User: The target is the thiosulfate sulfurtransferase GlpE from Coxiella burnetii: MMYKQISHLEAWELVKKRDIVIADVRDQDSYEEEHIANALHLSMAKLQEYSEKADKEKPVLVYCYHGISSQSVAQHLVEQGFKEVYSLIGGFETWKAHHPTSDANKN

The starting antibody Fv, with VH and VL each numbered sequentially: VH: EVQLVQSGAEVKKPGSSVKVSCKASGGTFSFGGISWVRQAPGQGLEWMGVIMQILGFKNYAQKFQGRVTITADESTSTAYMELSSLRSEDTAVYYCARGRGFSYYLAYWGQGTLVTVSS VL: NFMLTQPHSVSESPGKTVTISCTRSSGNSQKFVAQWYQQRPGSAPTTVIYETDKRASGVPDRFSGSIDSSSNSASLTISGLKTEDEADYYCQSIDDITFGYVFGGGTKLTVL

Predicted complex (target, then binder):
């Protein structure tokens, strides 16, 4: 099973319609500065625990800075049995120009 | 802070193998990707491959496929690069470099190991 | 899968601004994301810019990175040039199909 790459427009529709996990795989400082609204930080240190304990039926949208490294993490989650995994094309850098973030003043 | 210390310089004959080590300290060894990059005298940087054990991931540059083996030993926080069937054009400084988190950039670099292949 | 082309050398005077280009070969549809490394003579490389425009820890804000998608080119810009900036600079990107790393040929910066 492969993950799916989706646009920021498709991702926004997904977020509005579904109860999903949004996983930020950027570094901690970047996440703390600003992230997709309601995203959790999925650090490398926490990946194994998340993979073992998470509800694998729940959709997961994985994103990074520009949408490249998130693809590797998304593929890993699929290999760990996650049923529906997405990687955000353009990453946070594209999302923040169009959609809600943790910075409520920019929305 | 992450520090990468590599094994010492080596002189090898054509047709032999070399195994270079890269010991990490500071930070969590198993959570970062380790790449190997070489630089022939007077030349630019050339990527050889990467291991990122937490993702079950290895990737080798096609040029080195079949000759290079990259491994890691988490108990000693040490990565290894072995290059077989050495030729004179394999003379270079070999660097290990570590990513940060899941990123594909090389955040921390070892000091380099000169491998000389002479006939 | 693709090549990164850099000028062989650039030079500029202390206090001035220099821009080093990195052009990705044509035929790619993927978004261009670039990293930049500095290498002083006799030393290992160090990281300057990652994810196109993010400075590595300890890198002064006079270093900046950018992408021009219309020309398929990345740039490293160094303002307020100092003699200590004299080094070789390498751009790097990743093939998001193979996830192989690609380096540019390097640019020698001379500060005169």
């Amino acid at each position: 099973m492969m993950y799916k790459q989706i646009s920021h427009l498709e991702a926004w529709e997904l977020v509005k319609k579904r109860d999903i996990v949004i996983a930020d795989v950027r570094d901690q400082d970047s996440y703390e500065e600003e992230h997709i609204a309601n995203a959790l930080h999925l650090s490398m240190a926490k990946l194994q625990e998340y993979s073992e304990k998470a509800d694998k039926e729940k959709p997961v949208l994985v994103y990074c800075y520009h949408g490249i490294s998130s693809q590797s993490v998304a593929q890993h989650l699929v290999e760990q049995g996650f049923k529906e995994v997405y990687s955000l094309i353009g990453g946070f850098e594209t999302w923040k120009a169009h959609h809600p973030t943790s910075d409520a003043n920019k929305n | 802070e992450v520090q990468l210390v590599q094994s010492g310089a080596e002189v090898k004959k054509p047709g032999s193998s070399v195994k270079v080590s890269c010991k990490a300290s500071g930070g969590t060894f198993s959570f970062g990707g380790i790449s190997w990059v070489r630089q022939a005298p007077g030349q630019g940087l050339e990527w050889m491959g990467v291991i990122m054990q937490i993702l079950g991931f290895k990737n080798y540059a096609q040029k080195f496929q079949g000759r290079v083996t990259i491994t890691a030993d988490e108990s000693t926080s040490t990565a290894y690069m072995e290059l077989s069937s050495l030729r004179s054009e394999d003379t270079a400084v070999y660097y290990c470099a570590r990513g940060r988190g899941f990123s594909y950039y090389l955040a921390y670099w070892g000091q380099g190991t000169l491998v000389t292949v002479s006939s | 899968n693709f090549m990164l082309t850099q000028p062989h050398s650039v030079s500029e005077s202390p206090g001035k601004t220099v821009t080093i280009s990195c052009t990705r070969s044509s035929g790619n549809s993927q978004k261009f994301v670039a990293q930049w490394y500095q290498q002083r003579p006799g030393s290992a490389p160090t990281t300057v810019i990652y994810e196109t425009d993010k400075r590595a820890s300890g890198v002064p804000d006079r270093f900046s990175g950018s992408i021009d998608s219309s020309s398929n080119s990345a740039s490293l810009t160094i303002s307020g040039l100092k003699t200590e900036d004299e080094a070789d600079y390498y751009c790097q990107s990743i093939d998001d199909i193979t996830f192989g790393y690609v380096f540019g040929g390097g640019t020698k910066l001379t500060v005169l």

All structures and binding outcomes here are computed predictions, not measurements.

What happens with VH Phe31 to Glu, VL Lys54 to Arg and VL Phe99 to Ser?

Advisor: The combination is predicted to be tolerated, without gain, so the starting design remains the parent for the next mutations. VL Arg54 keeps the contact with target Tyr65 and adds a salt bridge to target Glu33, but lies near the like charge of target Arg26. VH Glu31 only grazes target Met44 and Ala45, where the parent's ring rests, and VL Ser99 lets go of target Ile68 and Gln71. Gains and losses may cancel.

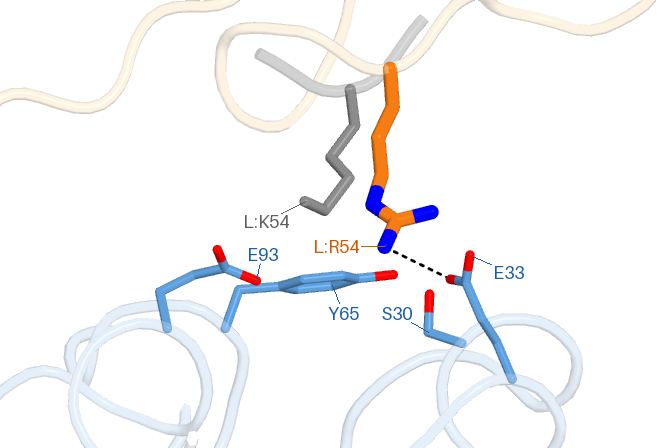
VL Lys54 to Arg, with the old side chain gray, the new one orange, and target Ser30, Glu33, Tyr65 and Glu93 blue. In every panel, a dashed line is a polar contact in that particular model; the text counts only contacts that most of the models share.

User: And VH Phe31 to Leu alone?

Advisor: Computed binding holds level, and the parent stays. In CDR-H1, leucine still meets target Met44 but not Ala45, so an aromatic ring seems unnecessary here.

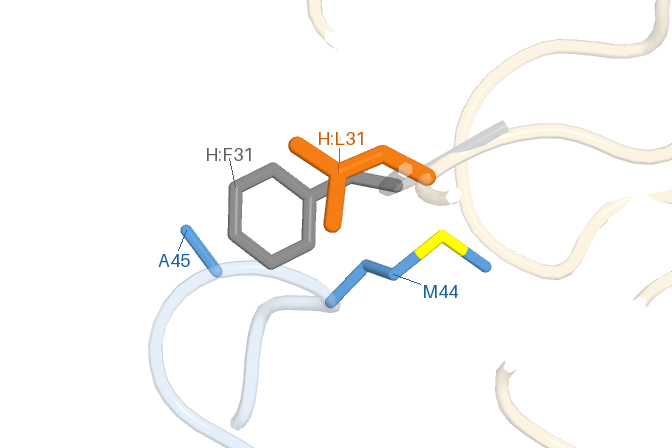
VH Phe31 to Leu, with target Met44 and Ala45.

User: What about VL Glu51 to Ile?

Advisor: Predicted affinity falls sharply. In the parent, this CDR-L2 glutamate lies against target Tyr65 and His66, whose polar groups may suit a carboxylate better than a branched hydrocarbon. The mutant cannot be placed reliably, so its contacts are unknown.

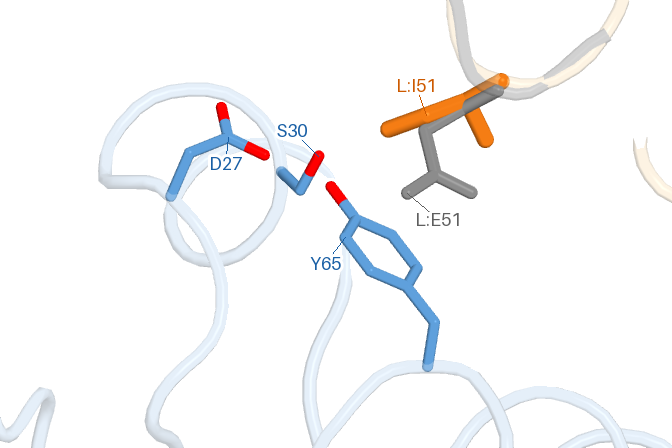
VL Glu51 to Ile, with the parent laid onto the new pose beside target Asp27, Ser30 and Tyr65.

User: How does VL Asp96 to Val fare?

Advisor: It is expected to be a weaker binder. Both residues contact target Ile68 from CDR-L3. Elsewhere, VH Phe31 loses target Ala45, while contacts form with target Met44 and His66. These shifts do not clearly explain the decline.

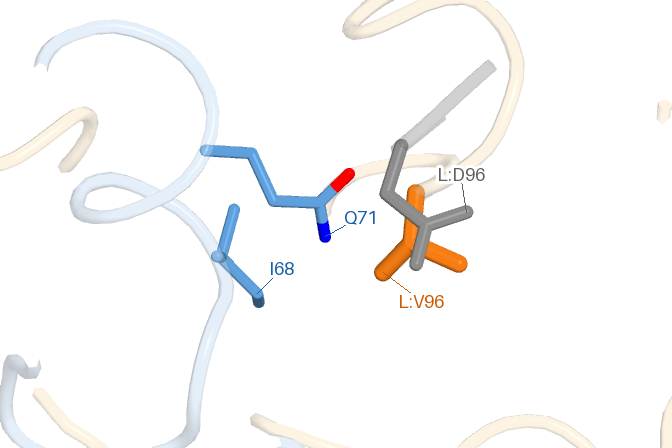
VL Asp96 to Val, with target Ile68 and Gln71.

User: What of VH Phe31 to Ile, VH Gly101 to Ile and VL Asp96 to Asn?

Advisor: This design is far less likely to bind, by the model, and has no dependable pose. The parent's VH Gly101, in CDR-H3, sits at the edge of target Met44, where isoleucine might not fit. The other mutations could equally disturb contacts with target Met44, Ala45 or Ile68.

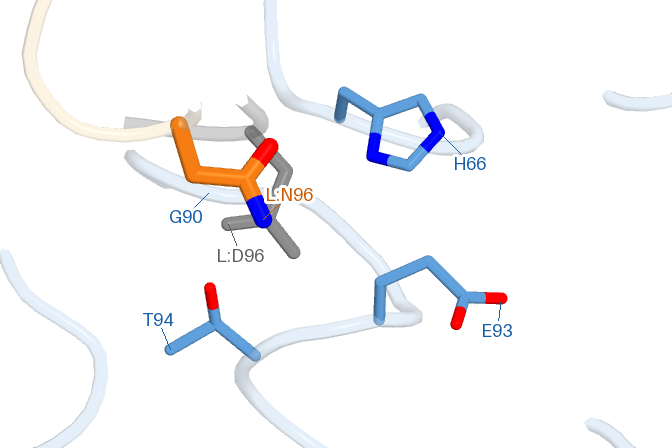
VL Asp96 to Asn, with the parent laid onto the new pose beside target His66, Gly90, Glu93 and Thr94.

User: Suppose the mutations are VH Phe31 to Glu, VH Tyr104 to Pro and VL Phe99 to Ser?

Advisor: Computed binding goes down. VH Tyr104 in CDR-H3 covers target Ile68 and Ser69 and hydrogen bonds to target Ser72, whereas proline only brushes Ser69. VL positions 94, 96 and 99 also lose target Ile68. The other two mutations appear in the tolerated first design, which casts suspicion on proline, although that design also has VL Arg54.

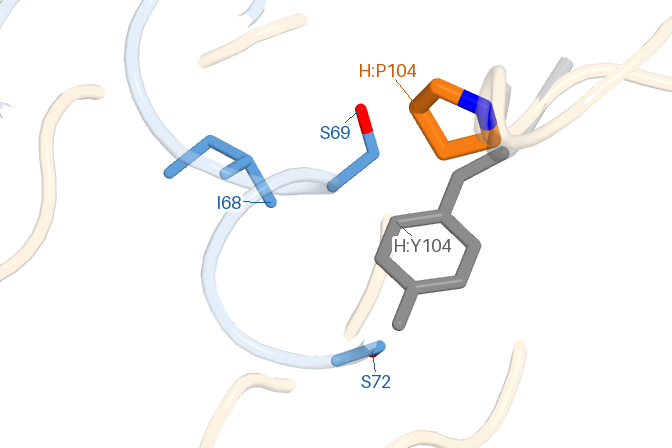
VH Tyr104 to Pro, with target Ile68, Ser69 and Ser72.

User: And VL Lys54 to Arg with VL Ile94 to Phe?

Advisor: The pair is predicted to be damaging. Arginine adds a hydrogen bond to target Ser30 and a salt bridge to target Glu33, but VL Phe94 loses isoleucine's contact with target Ile68, and VL Asp96 slips off it too. The ring may fit CDR-L3 poorly enough to outweigh the new polar bonds.

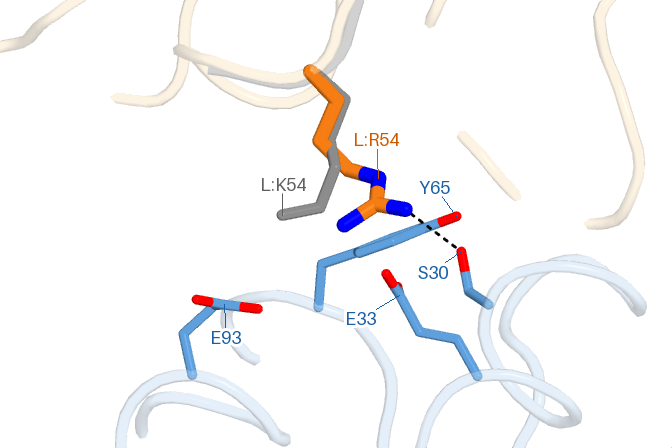
VL Lys54 to Arg, with target Ser30, Glu33, Tyr65 and Glu93.

User: What comes of VH Phe31 to Met, VH Leu55 to Tyr and VL Tyr50 to Ile?

Advisor: The design is expected to be a much weaker binder, and its placement is uncertain. In the parent, VH Leu55 in CDR-H2 rests against target Ser72 and His76, where tyrosine might be too large. Replacing the framework residue VL Tyr50 also removes a ring bordering target Asp27 and Tyr65, and methionine replaces the ring on target Met44 and Ala45. No single mutation can be blamed.

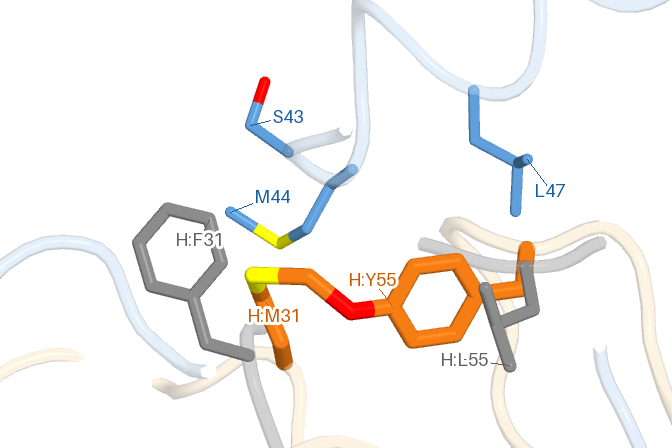
VH Leu55 to Tyr and VH Phe31 to Met, with the parent laid onto the new pose beside target Ser43, Met44 and Leu47.

User: What about VH Phe31 to Glu, VL Lys31 to Pro and VL Lys54 to Arg?

Advisor: Predicted affinity rises, and this becomes the parent. VL Arg54 again bonds to target Ser30 and Glu33, while VH Glu31 only skims target Met44 and Ala45. In CDR-L1, proline grazes target His66 where lysine has no stable contact, and neighbouring VL Gln30 reaches target Ile68. Compared with the first design, this one adds VL Pro31, which may stiffen the loop, and keeps VL Phe99. Either could make the difference.

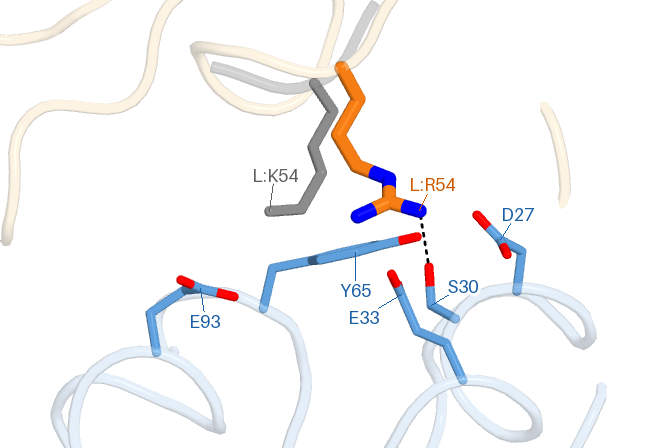
VL Lys54 to Arg, with target Asp27, Ser30, Glu33, Tyr65 and Glu93.

User: How does VL Asp96 to Thr fare?

Advisor: It is predicted to be advantageous and is carried forward. Aspartate has no lasting contact in this parent, whereas threonine sits against target Ile68. VL Pro31 and Val33 close in on Ile68 too, as VL Gln30 leaves it. Threonine may suit this hydrophobic side chain by offering a methyl group while keeping a hydroxyl for water. That could set it apart from valine, though the two mutations have different parents.

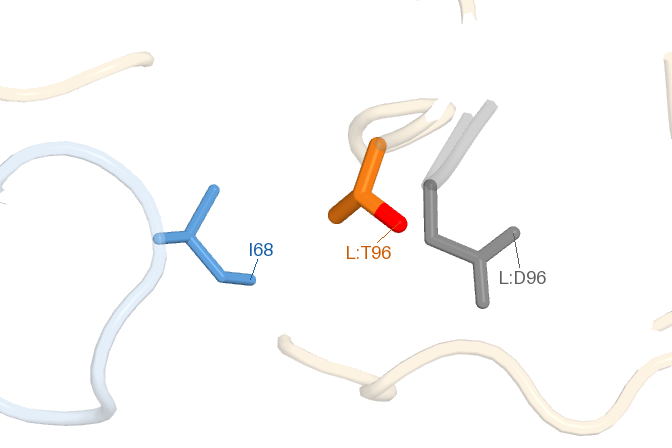
VL Asp96 to Thr, with target Ile68.

User: And VH Ile54 to Val with VH Gly99 to Ala?

Advisor: Predicted affinity is about the same, so neither is kept. Valine in CDR-H2 reaches target Met44 as isoleucine does, suggesting that the extra carbon adds little. Neither residue at VH position 99 holds a contact with the target.

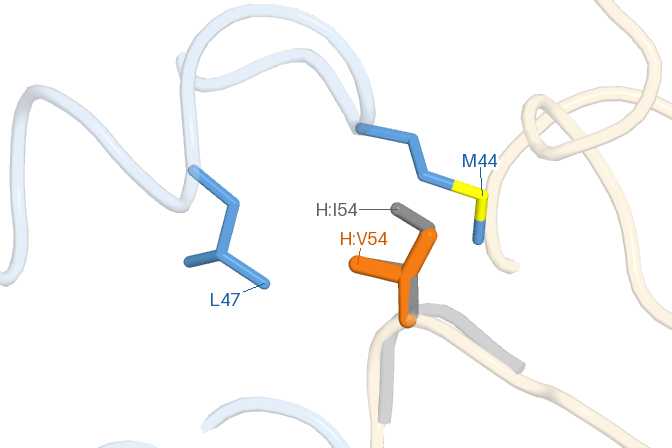
VH Ile54 to Val, with target Met44 and Leu47.

User: What happens with VH Ile54 to Trp, VH Tyr105 to Lys and VL Glu51 to Arg?

Advisor: Computed binding goes down steeply, and no trustworthy pose emerges. Arginine reverses the charge beside target Tyr65 and His66, and the outcome echoes that of isoleucine here, hinting that glutamate matters. However, a bulky tryptophan by target Met44, or lysine replacing the ring near target Asp27, could also contribute.

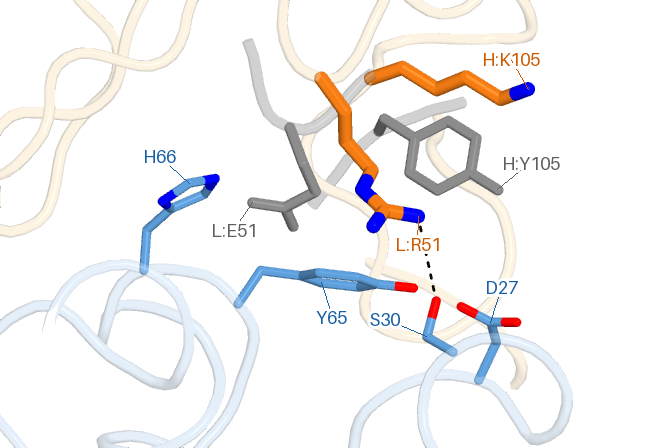
VL Glu51 to Arg and VH Tyr105 to Lys, with target Asp27, Ser30, Tyr65 and His66.

User: What of VH Ile54 to Val with VH Phe57 to Arg?

Advisor: This design is slightly more likely to bind, by the model, and becomes the parent. VH Phe57 in CDR-H2 has no consistent contact, but arginine lies against target Ser72 and hydrogen bonds to its side chain and backbone. Valine keeps target Met44, while VH Arg100 loses a salt bridge to target Asp27. The new bonds plausibly supply the small gain, though arginine is not tested alone.

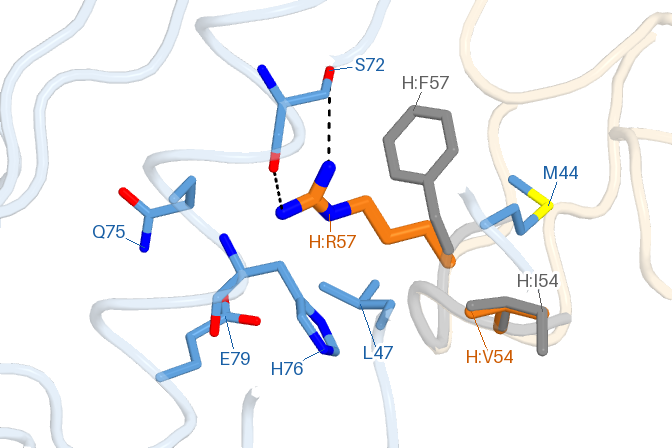
VH Ile54 to Val and VH Phe57 to Arg, with target Met44, Leu47, Ser72, Gln75, His76 and Glu79.

User: Suppose the mutations are VH Leu55 to Asn, VH Arg57 to Lys and VH Gly101 to Ala?

Advisor: Together they are predicted to be severely damaging. Asparagine scarcely reaches target His76, against which leucine rests. Lysine trades the bonds to target Ser72 for a salt bridge to target Glu79, and alanine brushes target Val25, Arg26, Asp27 and Met44. Losing the nonpolar cover on His76 is one possible cause, but the effects cannot be separated.

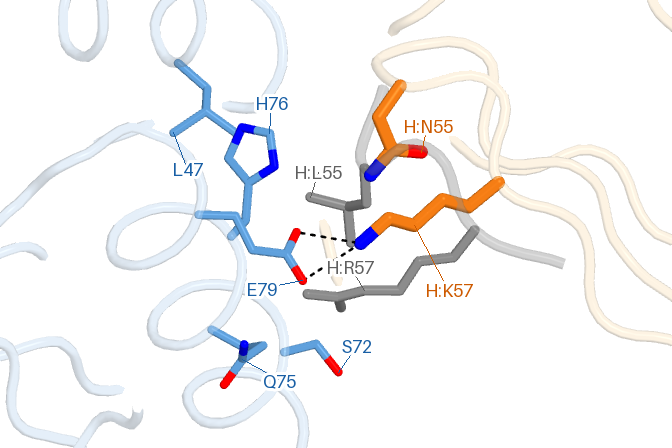
VH Arg57 to Lys and VH Leu55 to Asn, with target Leu47, Ser72, Gln75, His76 and Glu79.

User: And VH Ser30 to Gln with VH Val54 to Tyr?

Advisor: Computed binding hardly moves, and the parent stays. Glutamine, like serine, only skims target Met44, while tyrosine takes over valine's contact with it, so VH position 54 appears to have room for a ring. VH Arg57 loses its bond to the target Ser72 side chain without evident net cost.

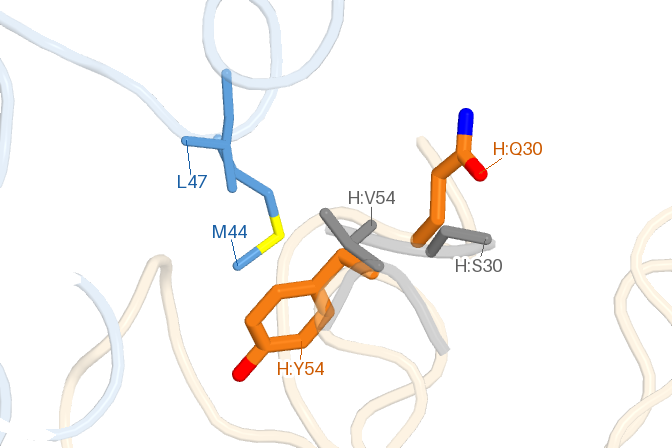
VH Val54 to Tyr and VH Ser30 to Gln, with target Met44 and Leu47.

User: What about VH Glu31 to Ile, VH Tyr104 to Gln and VL Arg54 to Lys?

Advisor: Predicted affinity falls. Glutamine only grazes the patch at target Ile68 and Ser69 that tyrosine covers, and VL Pro31 also leaves Ile68. Lysine keeps target Tyr65 but drops the bond to target Ser30, and VH Ile31 finds no stable partner. As with proline at VH position 104, the missing ring is a suspect, though losing arginine may count too.

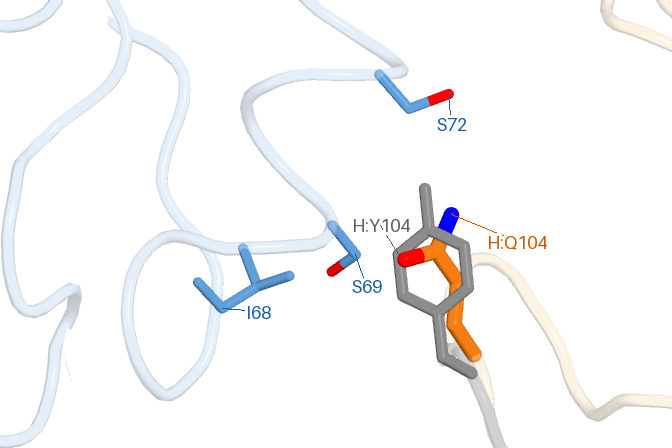
VH Tyr104 to Gln, with target Ile68, Ser69 and Ser72.

User: How do VH Gly101 to Asp and VL Phe99 to Thr fare?

Advisor: They are predicted to be tolerated, with no gain to carry forward. Aspartate settles against target Ser43 and Met44 and hydrogen bonds to the Met44 backbone, while VL Tyr50 engages target Asp27 and Tyr65. Threonine gives up the ring's contact with target Gln71, which may offset those additions.

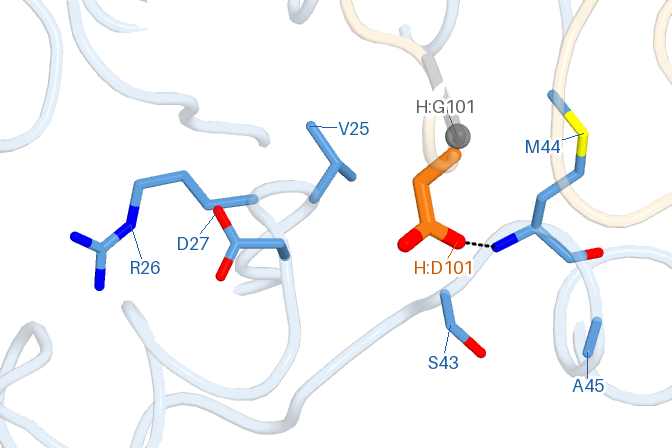
VH Gly101 to Asp, with target Val25, Arg26, Asp27, Ser43, Met44 and Ala45.

User: And VH Ser30 to Leu with VH Phe102 to Asn?

Advisor: A far weaker binder is expected. VH Phe102 in CDR-H3 fills a largely hydrophobic site formed by target Val25, Ser43, Met44, Leu47 and Val73. Asparagine hydrogen bonds to target Val25 and Ser69 but loses Ser43 and Leu47, and VH Arg57 loses its bonds to target Ser72. Leucine, like serine, stays at the fringe of target Met44, so the likelier cause is a small polar residue replacing the ring.

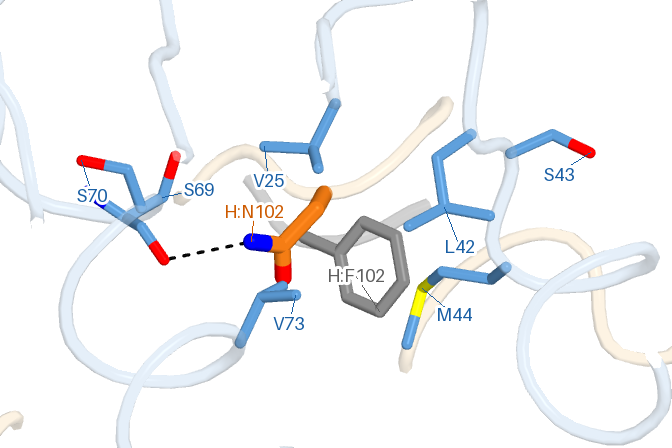
VH Phe102 to Asn, with target Val25, Leu42, Ser43, Met44, Ser69, Ser70 and Val73.

User: What happens with VH Arg57 to Leu, VH Tyr104 to Phe and VL Thr52 to Val?

Advisor: Predicted affinity is essentially unchanged, and the parent stays. Phenylalanine covers target Ile68 and Ser69 as tyrosine does, suggesting that the ring matters more than the hydroxyl. Leucine loses target Ser72, and VL Pro31 and Val33 leave Ile68. Closer contact between VL Val52 and target His66, and a restored salt bridge from VH Arg100 to target Asp27, may compensate.

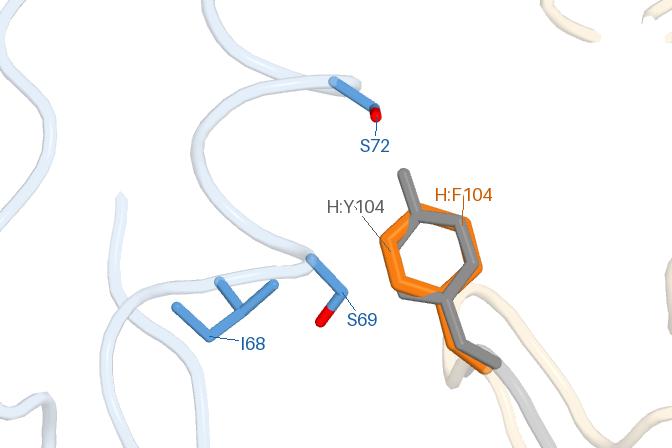
VH Tyr104 to Phe, with target Ile68, Ser69 and Ser72.

User: Which design is best overall?

Advisor: It is the current parent, carrying VH Phe31 to Glu, Ile54 to Val and Phe57 to Arg, with VL Lys31 to Pro, Lys54 to Arg and Asp96 to Thr. It is predicted to bind far better than the start, with a confidently modelled interface.

Its sequence is: VH: EVQLVQSGAEVKKPGSSVKVSCKASGGTFSEGGISWVRQAPGQGLEWMGVIMQVLGRKNYAQKFQGRVTITADESTSTAYMELSSLRSEDTAVYYCARGRGFSYYLAYWGQGTLVTVSS VL: NFMLTQPHSVSESPGKTVTISCTRSSGNSQPFVAQWYQQRPGSAPTTVIYETDRRASGVPDRFSGSIDSSSNSASLTISGLKTEDEADYYCQSIDTITFGYVFGGGTKLTVL

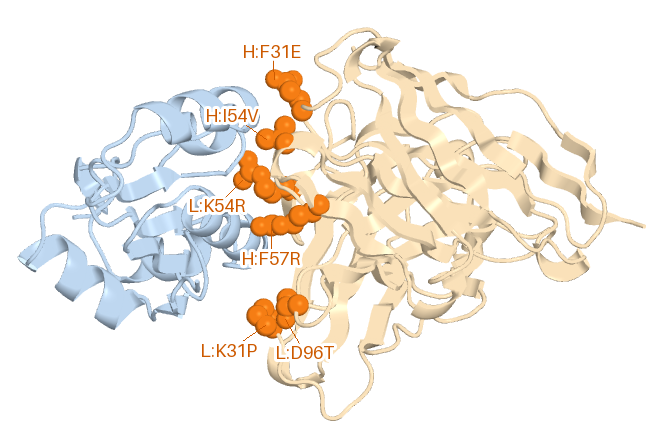
The whole final complex, with the target pale blue, the binder pale orange, and side chains that differ from the start as orange spheres.

User: What does this target want from a binder?

Advisor: The predictions favor two aromatic rings in CDR-H3: VH Phe102 among target Val25, Met44, Leu47 and Val73, and tyrosine or phenylalanine at VH position 104 over target Ile68 and Ser69. Beside them, they favor VH Leu55 on target His76 and a hydrophobic side chain at VH position 54 on target Met44. VH Arg57 at target Ser72 seems a small, replaceable benefit, and VH positions 30 and 31 appear permissive.

In VL, they favor Glu51 against target Tyr65 and His66, Arg54 near target Ser30 and Glu33, and compact side chains around target Ile68, namely Pro31, Val33 and Thr96.

The single mutations argue against isoleucine at VL position 51 and valine at VL position 96. With less certainty, the combined ones argue against losing either CDR-H3 ring, replacing VH Leu55, or putting a ring at VL position 94. Extra hydrogen bonds do not appear to make up for lost hydrophobic packing at the centre of this site.